# Side-chain swaps in an antibody Fv modelled against ribosomal protein uL23

Target, large ribosomal subunit protein uL23: MSWDVIKHPHVTEKAMNDMDFQNKLQFAVDDRASKGEVADAVEEQYDVTVEQVNTQNTMDGEKKAVVRLSEDDDAQEVASRIGVF

Starting Fv: VH: QVQLVQSGAEVKKPGSSVKVSCKASGYDFDKYLTSWVRQAPGQGLEYLGIIYPLFDVTNYNEKFKGRVTITADKSTSTAYMELSSLRSEDTAVYYCARWDPFKKNDDDDFDVWGQGTMVTVSS VL: DVVMTQSPLSLPVTLGQPASISCRSSQSLKSRNGTSLLYWFQQRPGQSPRRLIYKASNRDSGVPDRFSGSGSGTDFTLKISRVEAEDVGVYYCMQIFQAPRTFGQGTKLEIK

Co-folded model of the target and the binder:
Amino acid sequence: MSWDVIKHPHVTEKAMNDMDFQNKLQFAVDDRASKGEVADAVEEQYDVTVEQVNTQNTMDGEKKAVVRLSEDDDAQEVASRIGVF
Amino acid sequence: QVQLVQSGAEVKKPGSSVKVSCKASGYDFDKYLTSWVRQAPGQGLEYLGIIYPLFDVTNYNEKFKGRVTITADKSTSTAYMELSSLRSEDTAVYYCARWDPFKKNDDDDFDVWGQGTMVTVSS
Amino acid sequence: DVVMTQSPLSLPVTLGQPASISCRSSQSLKSRNGTSLLYWFQQRPGQSPRRLIYKASNRDSGVPDRFSGSGSGTDFTLKISRVEAEDVGVYYCMQIFQAPRTFGQGTKLEIK
């Protein structure tokens, strides 16, 4: 079920800064998803270890997740595999 | 069993278009990139572009800007590559492939290539 | 675009001897944590290509351990410690560090 949790990556300038400076990726996620479900989905999809997930609801009814990867993982490398950055 | 099966060979006239299909089976098609690569006779591999069906995201080689369109039909697990305004130098074998595993330590963590589709452009 | 340059383009080798193929990128392929986003592919005559090495040095499943990849940043090498008849084909490096993804020109390995 974890594959339905992530809707799409965010590619805004803030998302790029988070990736470059803080080893973070941003995603739009299902508004029913818990932080744990987001972490599990990202770890399963991209074969990484997630250190932290922060979420916030937007006015559009979507949920944004900011996902920090472990120091052994590289948000830039994941972005290259996603192919949108 | 994991495989990619491509549509059959095509003979096209200059100025026309070709659309090659690539049907995936045996894995979760939406969650992997599908790449398109071509190889002219006696030549090397040339990257055309990718699609990530989960997010409906594409990225193209700028060399083919405006001529290549890559799409996916998630309901049939099929990727498509369409090349327009064909020229004789577009004669090549066109491959679809999944070689970038996102998930490590999975039975799907190996590359998969279609059998190739010969497209011949001649008058 | 990142230009990938292979040498040699033609590599005749005596059966049982080592082979070495060089790949150089026009810019560093090294990500923030030091990973080089460089891949090696083999194409045997009449076949679809096959991935051998991912992330510069990691052998893919089912690839014989006589194949090894090394290097980082801009300079990469594929080595075959003892060439066998089945190793005949064309070898390509490819980068995924920067879009669009690009291949080297290929190195044709032949048995003398």

Binder residues carry the prefix H: (heavy chain) or L: (light chain), and target residues have none. Numbering is sequential along each chain. Structures and outcomes alike were predicted by a model, with nothing measured in a lab.

The starting heavy chain lay over Ile6–Pro9, Glu44–Asp47 and Arg81–Val84. The light chain reached Asn23, the acidic Asp72–Asp74 loop and the helix that follows it.

## H:Lys103→Glu/L:Ser31→Lys

H:Lys103 in CDR-H3 formed a salt bridge with Glu44, and L:Ser31 in CDR-L1 hydrogen-bonded to Asp74. The double mutant was far less likely to bind, by the model, and had no reliable pose. Repulsion from Glu44 may have contributed, but the swaps were not separated.

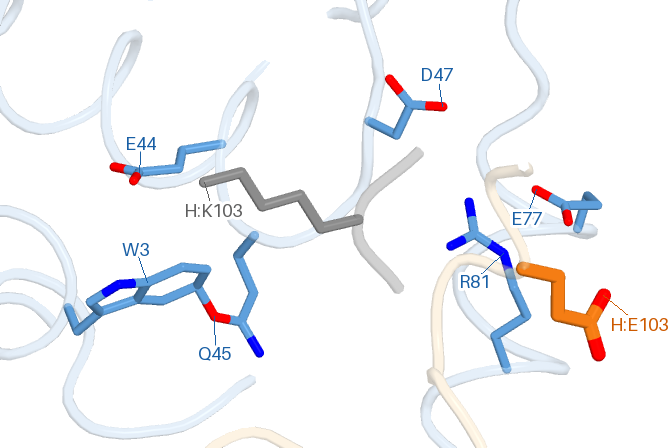
H:Lys103→Glu laid onto the earlier pose near Glu44 and Asp47, with the old side chain gray, the new one orange and target residues blue. These views use one predicted model apiece and draw its polar contacts as dashes; the text counts only contacts that most of the models share.

## H:Leu33→Ser

H:Leu33 in CDR-H1 only grazed Arg81 and Ile82. Serine was predicted to destabilize the complex, so the start remained the running best. The mutant's placement was uncertain, but leucine may have helped shield Ile82 from water.

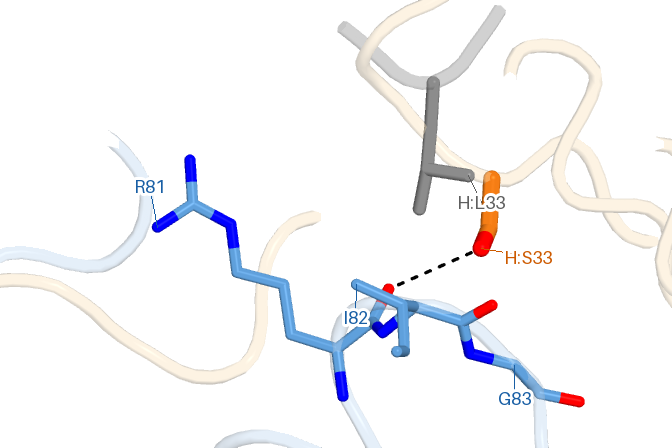
H:Leu33→Ser beside Arg81, Ile82 and Gly83.

## H:Val57→Ala

H:Val57 in CDR-H2 rested against Val84. Alanine was predicted to stabilize the complex, and this mutant became the running best. H:Ala57 only brushed Val84, while H:Asn59 now packed against it, suggesting that the smaller side chain let Val84 settle differently. Packing of H:Phe102 against Tyr46 and H:Lys104 against Asp47 was lost.

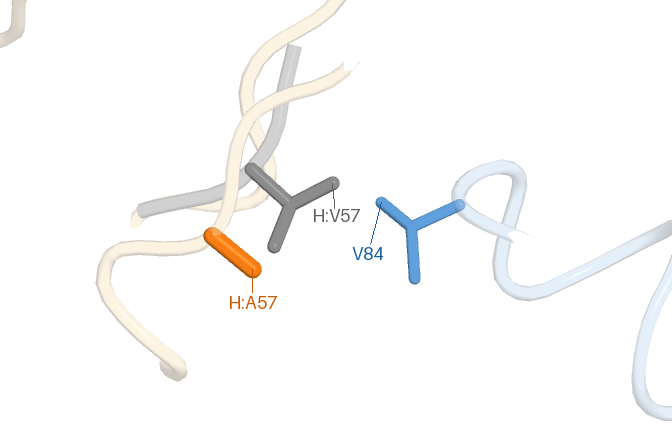
H:Val57→Ala next to Val84.

## L:Arg101→Ser

L:Arg101 in CDR-L3 donated a hydrogen bond to the Ser80 backbone. By the model, serine made binding far less likely. No dependable pose emerged, and serine was probably too short to reach that carbonyl.

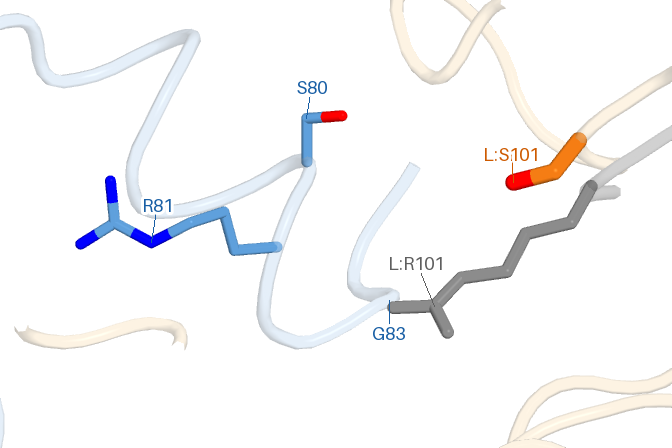
L:Arg101→Ser with Ser80, Arg81 and Gly83.

## H:Leu54→Asn/L:Ile96→Asp

H:Leu54 in CDR-H2 lightly touched Lys7 and Gln45, and L:Ile96 in CDR-L3 packed against Ser80. Together the swaps were predicted to destabilize the complex severely, leaving its geometry unresolved. Burying a carboxylate by Ser80 could be costly, although either swap might have been responsible.

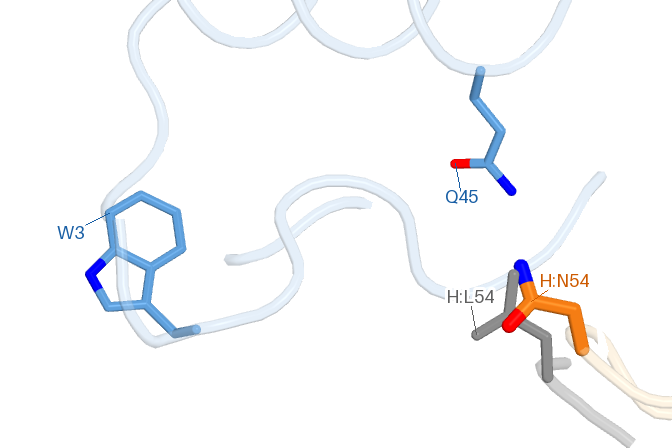
H:Leu54→Asn near Trp3 and Gln45.

## L:Arg101→Tyr

Tyrosine replaced the arginine that bonded to the Ser80 backbone. The model rated this mutant far less likely to bind and could not place it reliably. A rigid, neutral ring apparently could not stand in for a flexible, charged donor.

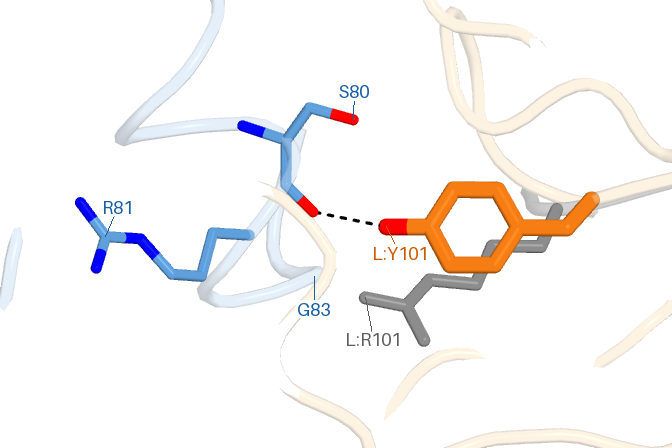
L:Arg101→Tyr with Ser80, Arg81 and Gly83.

## H:Asn59→Tyr

In the running best, H:Asn59 in CDR-H2 lay against Val84. A large destabilization was predicted for tyrosine. There was no trustworthy pose to inspect, but the ring may have crowded Val84.

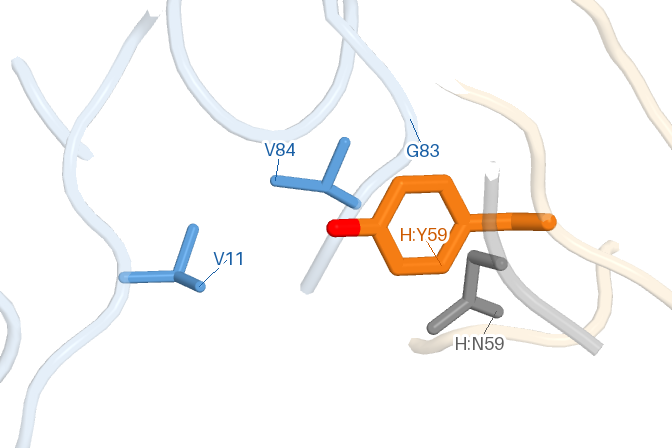
H:Asn59→Tyr near Val11, Gly83 and Val84.

## H:Tyr52→Phe

H:Tyr52 in CDR-H2 hydrogen-bonded to Gln45 and Tyr46 and leaned on Ile82. The phenylalanine mutant was less likely to bind, by the model. Its ring still met Ile82, and H:Phe102 regained Tyr46, so the loss of the hydroxyl's hydrogen bonds was the likely cause.

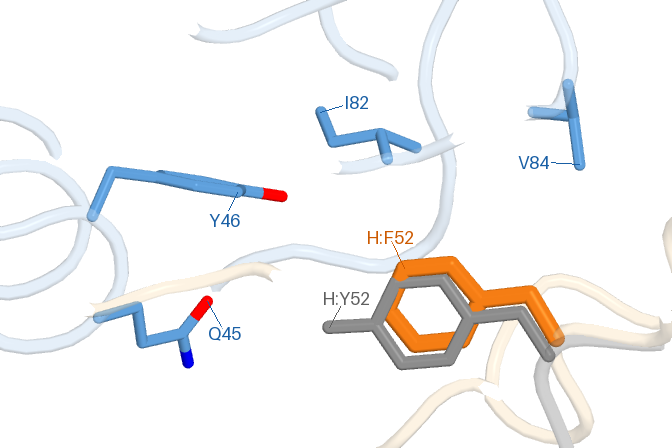
H:Tyr52→Phe among Gln45, Tyr46, Ile82 and Val84.

## H:Tyr52→Leu/L:Ile96→Leu

Leucine replaced both H:Tyr52, the partner of Gln45, Tyr46 and Ile82, and L:Ile96, which touched Ser80. The pair was predicted to destabilize the complex greatly and gave no clear pose. Losing both hydroxyl and ring plausibly mattered, though altered branching at L:96 may also have contributed.

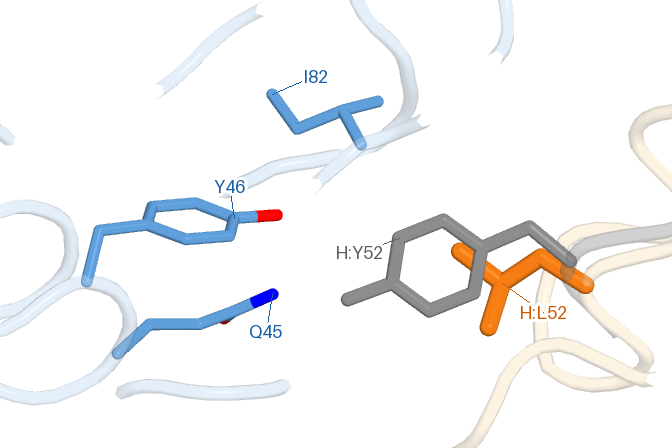
H:Tyr52→Leu laid onto the earlier pose beside Gln45, Tyr46 and Ile82.

## H:Ile50→His/L:Ala99→Asn

H:Ile50 in CDR-H2 scarcely reached Gly83, and L:Ala99 in CDR-L3 shared a main-chain hydrogen bond with Phe85. By the model, this mutant was more likely to bind, and both swaps joined H:Val57→Ala in the running best.

Both new side chains hydrogen-bonded to the Gly83 backbone, and the histidine also packed there. Val84 packing shifted from H:Asn59 to H:Ala57, while H:Phe102 left Gln45 for Tyr46 and Arg81. Glycine leaves its backbone accessible, which probably suited polar partners, but neither swap could be credited alone.

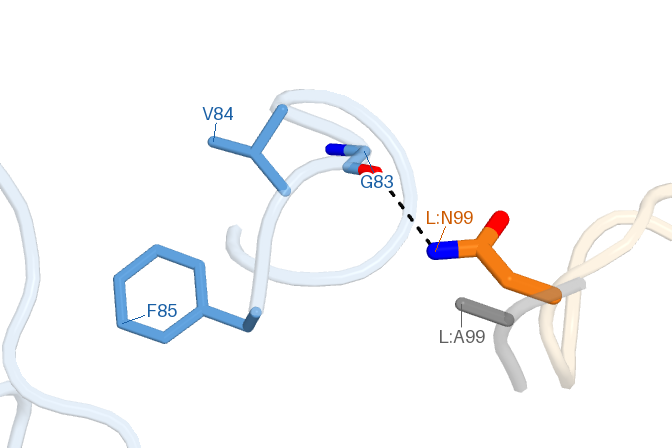
L:Ala99→Asn alongside Gly83, Val84 and Phe85.

## H:Leu54→Val

H:Leu54 now made only a glancing contact with Asp4. Valine was predicted to destabilize the complex. It skimmed Lys7, while L:Ile96 lost its packing against Ser80 and L:Arg101 gained a bond to the Arg81 backbone. These contacts did not clearly explain the result.

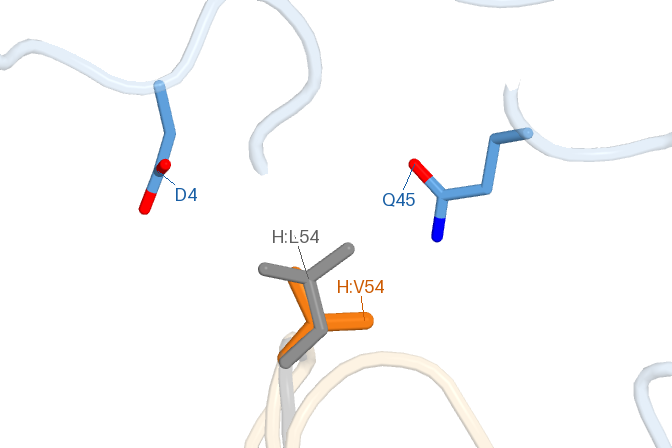
H:Leu54→Val near Asp4 and Gln45.

## H:Phe102→Ser

H:Phe102 in CDR-H3 packed against Tyr46, Arg81 and Ile82, and its backbone hydrogen-bonded to Arg81. Serine was predicted to stabilize the complex and was carried into the running best.

The backbone bond survived, H:Phe55 took up packing against Tyr46 and Ile82, and H:Pro101 settled against Arg81. H:Lys104 lost its backbone bond to Asp47, and L:Ser31 its contact with Gln76. Removing the ring may have let its neighbours fit the same surface better.

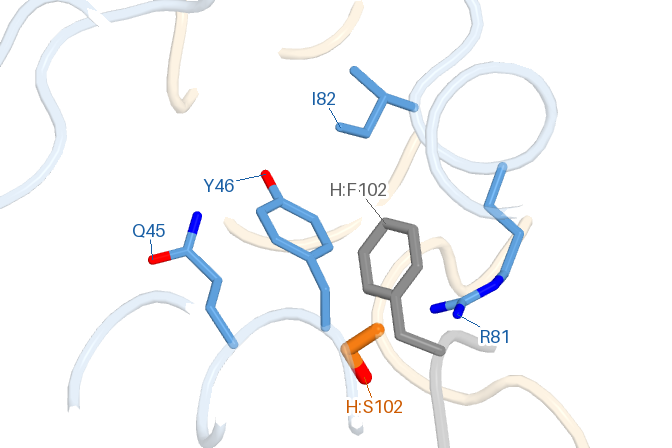
H:Phe102→Ser among Gln45, Tyr46, Arg81 and Ile82.

## L:Arg32→Gln

L:Arg32 in CDR-L1 lay against Asn23, and its backbone bonded to Asp74 and Gln76. The glutamine mutant was less likely to bind, by the model. It gained contacts, including a hydrogen bond to Asn23, but both it and L:Asn33 lost backbone bonds to Asp74, and some heavy-chain contacts with Tyr46 and Arg81 lapsed. Arginine's charge may have better suited this acidic region.

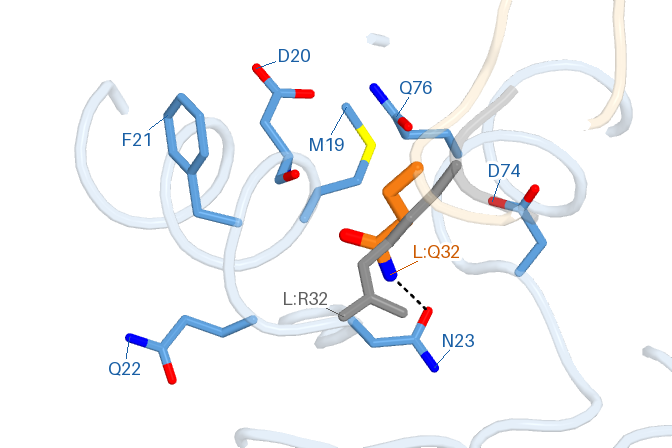
L:Arg32→Gln near Asp20, Asn23, Asp74 and Gln76.

## H:Leu54→Glu

In the running best, H:Leu54 sat just within reach of Lys7 and Gln45. The model predicted that glutamate would destabilize the complex. It found no lasting partner, and H:Phe55 lost Tyr46 and Ile82. Leucine may have acted indirectly, by helping to position that adjacent ring.

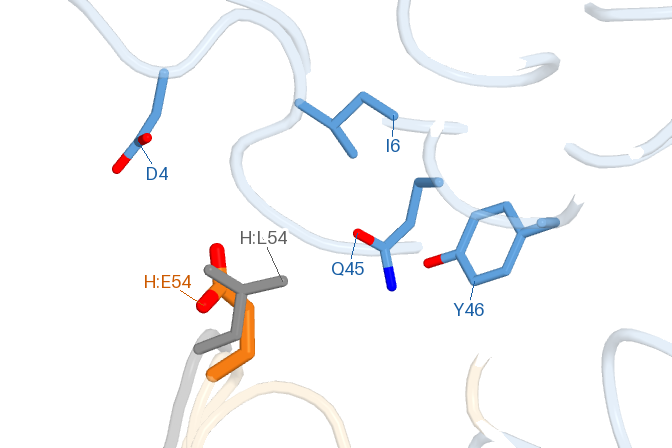
H:Leu54→Glu with Asp4, Ile6, Gln45 and Tyr46.

## L:Arg101→Trp

L:Arg101 still bonded to the Ser80 backbone. With tryptophan there, binding was far less likely by the model, and no convincing pose was found. Taken with serine and tyrosine, this suggested a need for arginine's combination of reach, charge and hydrogen bonding.

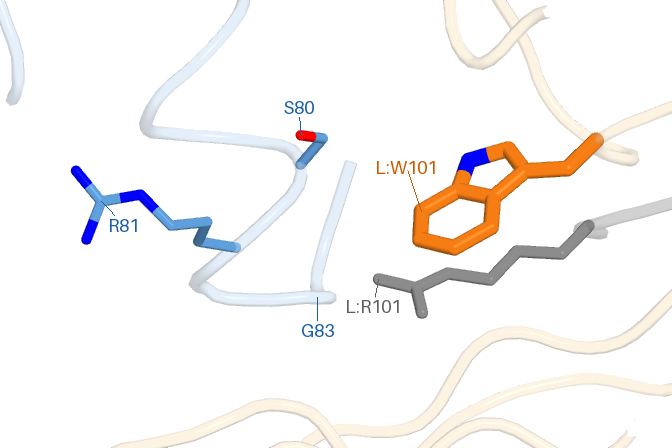
L:Arg101→Trp with Ser80, Arg81 and Gly83.

## H:Ile50→His/H:Val57→Ala/H:Phe102→Ser/L:Ala99→Asn

The overall best carried these four swaps. By the model, it was far more likely to bind than the start, and its interface was predicted with confidence.

Final Fv: VH: QVQLVQSGAEVKKPGSSVKVSCKASGYDFDKYLTSWVRQAPGQGLEYLGHIYPLFDATNYNEKFKGRVTITADKSTSTAYMELSSLRSEDTAVYYCARWDPSKKNDDDDFDVWGQGTMVTVSS VL: DVVMTQSPLSLPVTLGQPASISCRSSQSLKSRNGTSLLYWFQQRPGQSPRRLIYKASNRDSGVPDRFSGSGSGTDFTLKISRVEAEDVGVYYCMQIFQNPRTFGQGTKLEIK

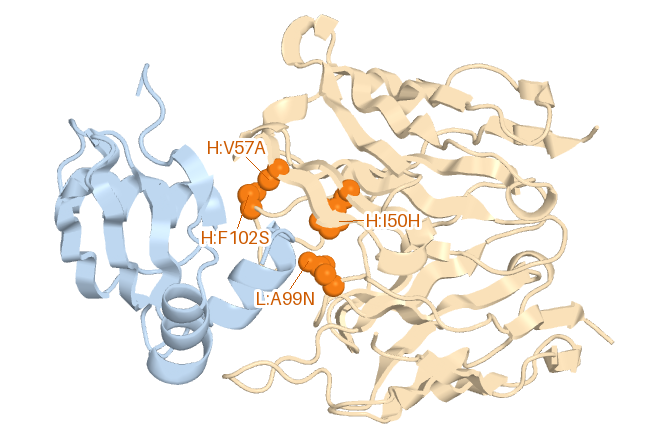
The final complex, with the target pale blue, the binder pale orange and the side chains that differ from the start as orange spheres.

## What the predictions favored against uL23

The predictions favored polar side chains that reached the backbone of the target's C-terminal stretch: arginine at L:101 for Ser80 and, tested only as a pair, histidine at H:50 and asparagine at L:99 for Gly83. Tyrosine at H:52 supplied a hydroxyl for Tyr46 and a ring for Ile82. H:Phe55, never swapped, covered both residues and Ile6–Pro9. At the acidic edge, CDR-L1 held Asp74, with arginine preferred to glutamine at L:32, while H:Lys104 and L:Lys55 paired with Asp73 and Glu77, respectively.

Small side chains were favored at H:57 and H:102, and leucine at H:33 and H:54 despite its sparse contacts. The predictions argued against replacing L:Arg101, removing the H:Tyr52 hydroxyl or placing a bulky ring at H:59. Acidic residues also looked unfavorable at H:54 and, on the weaker evidence of double mutants, at H:103 and L:96.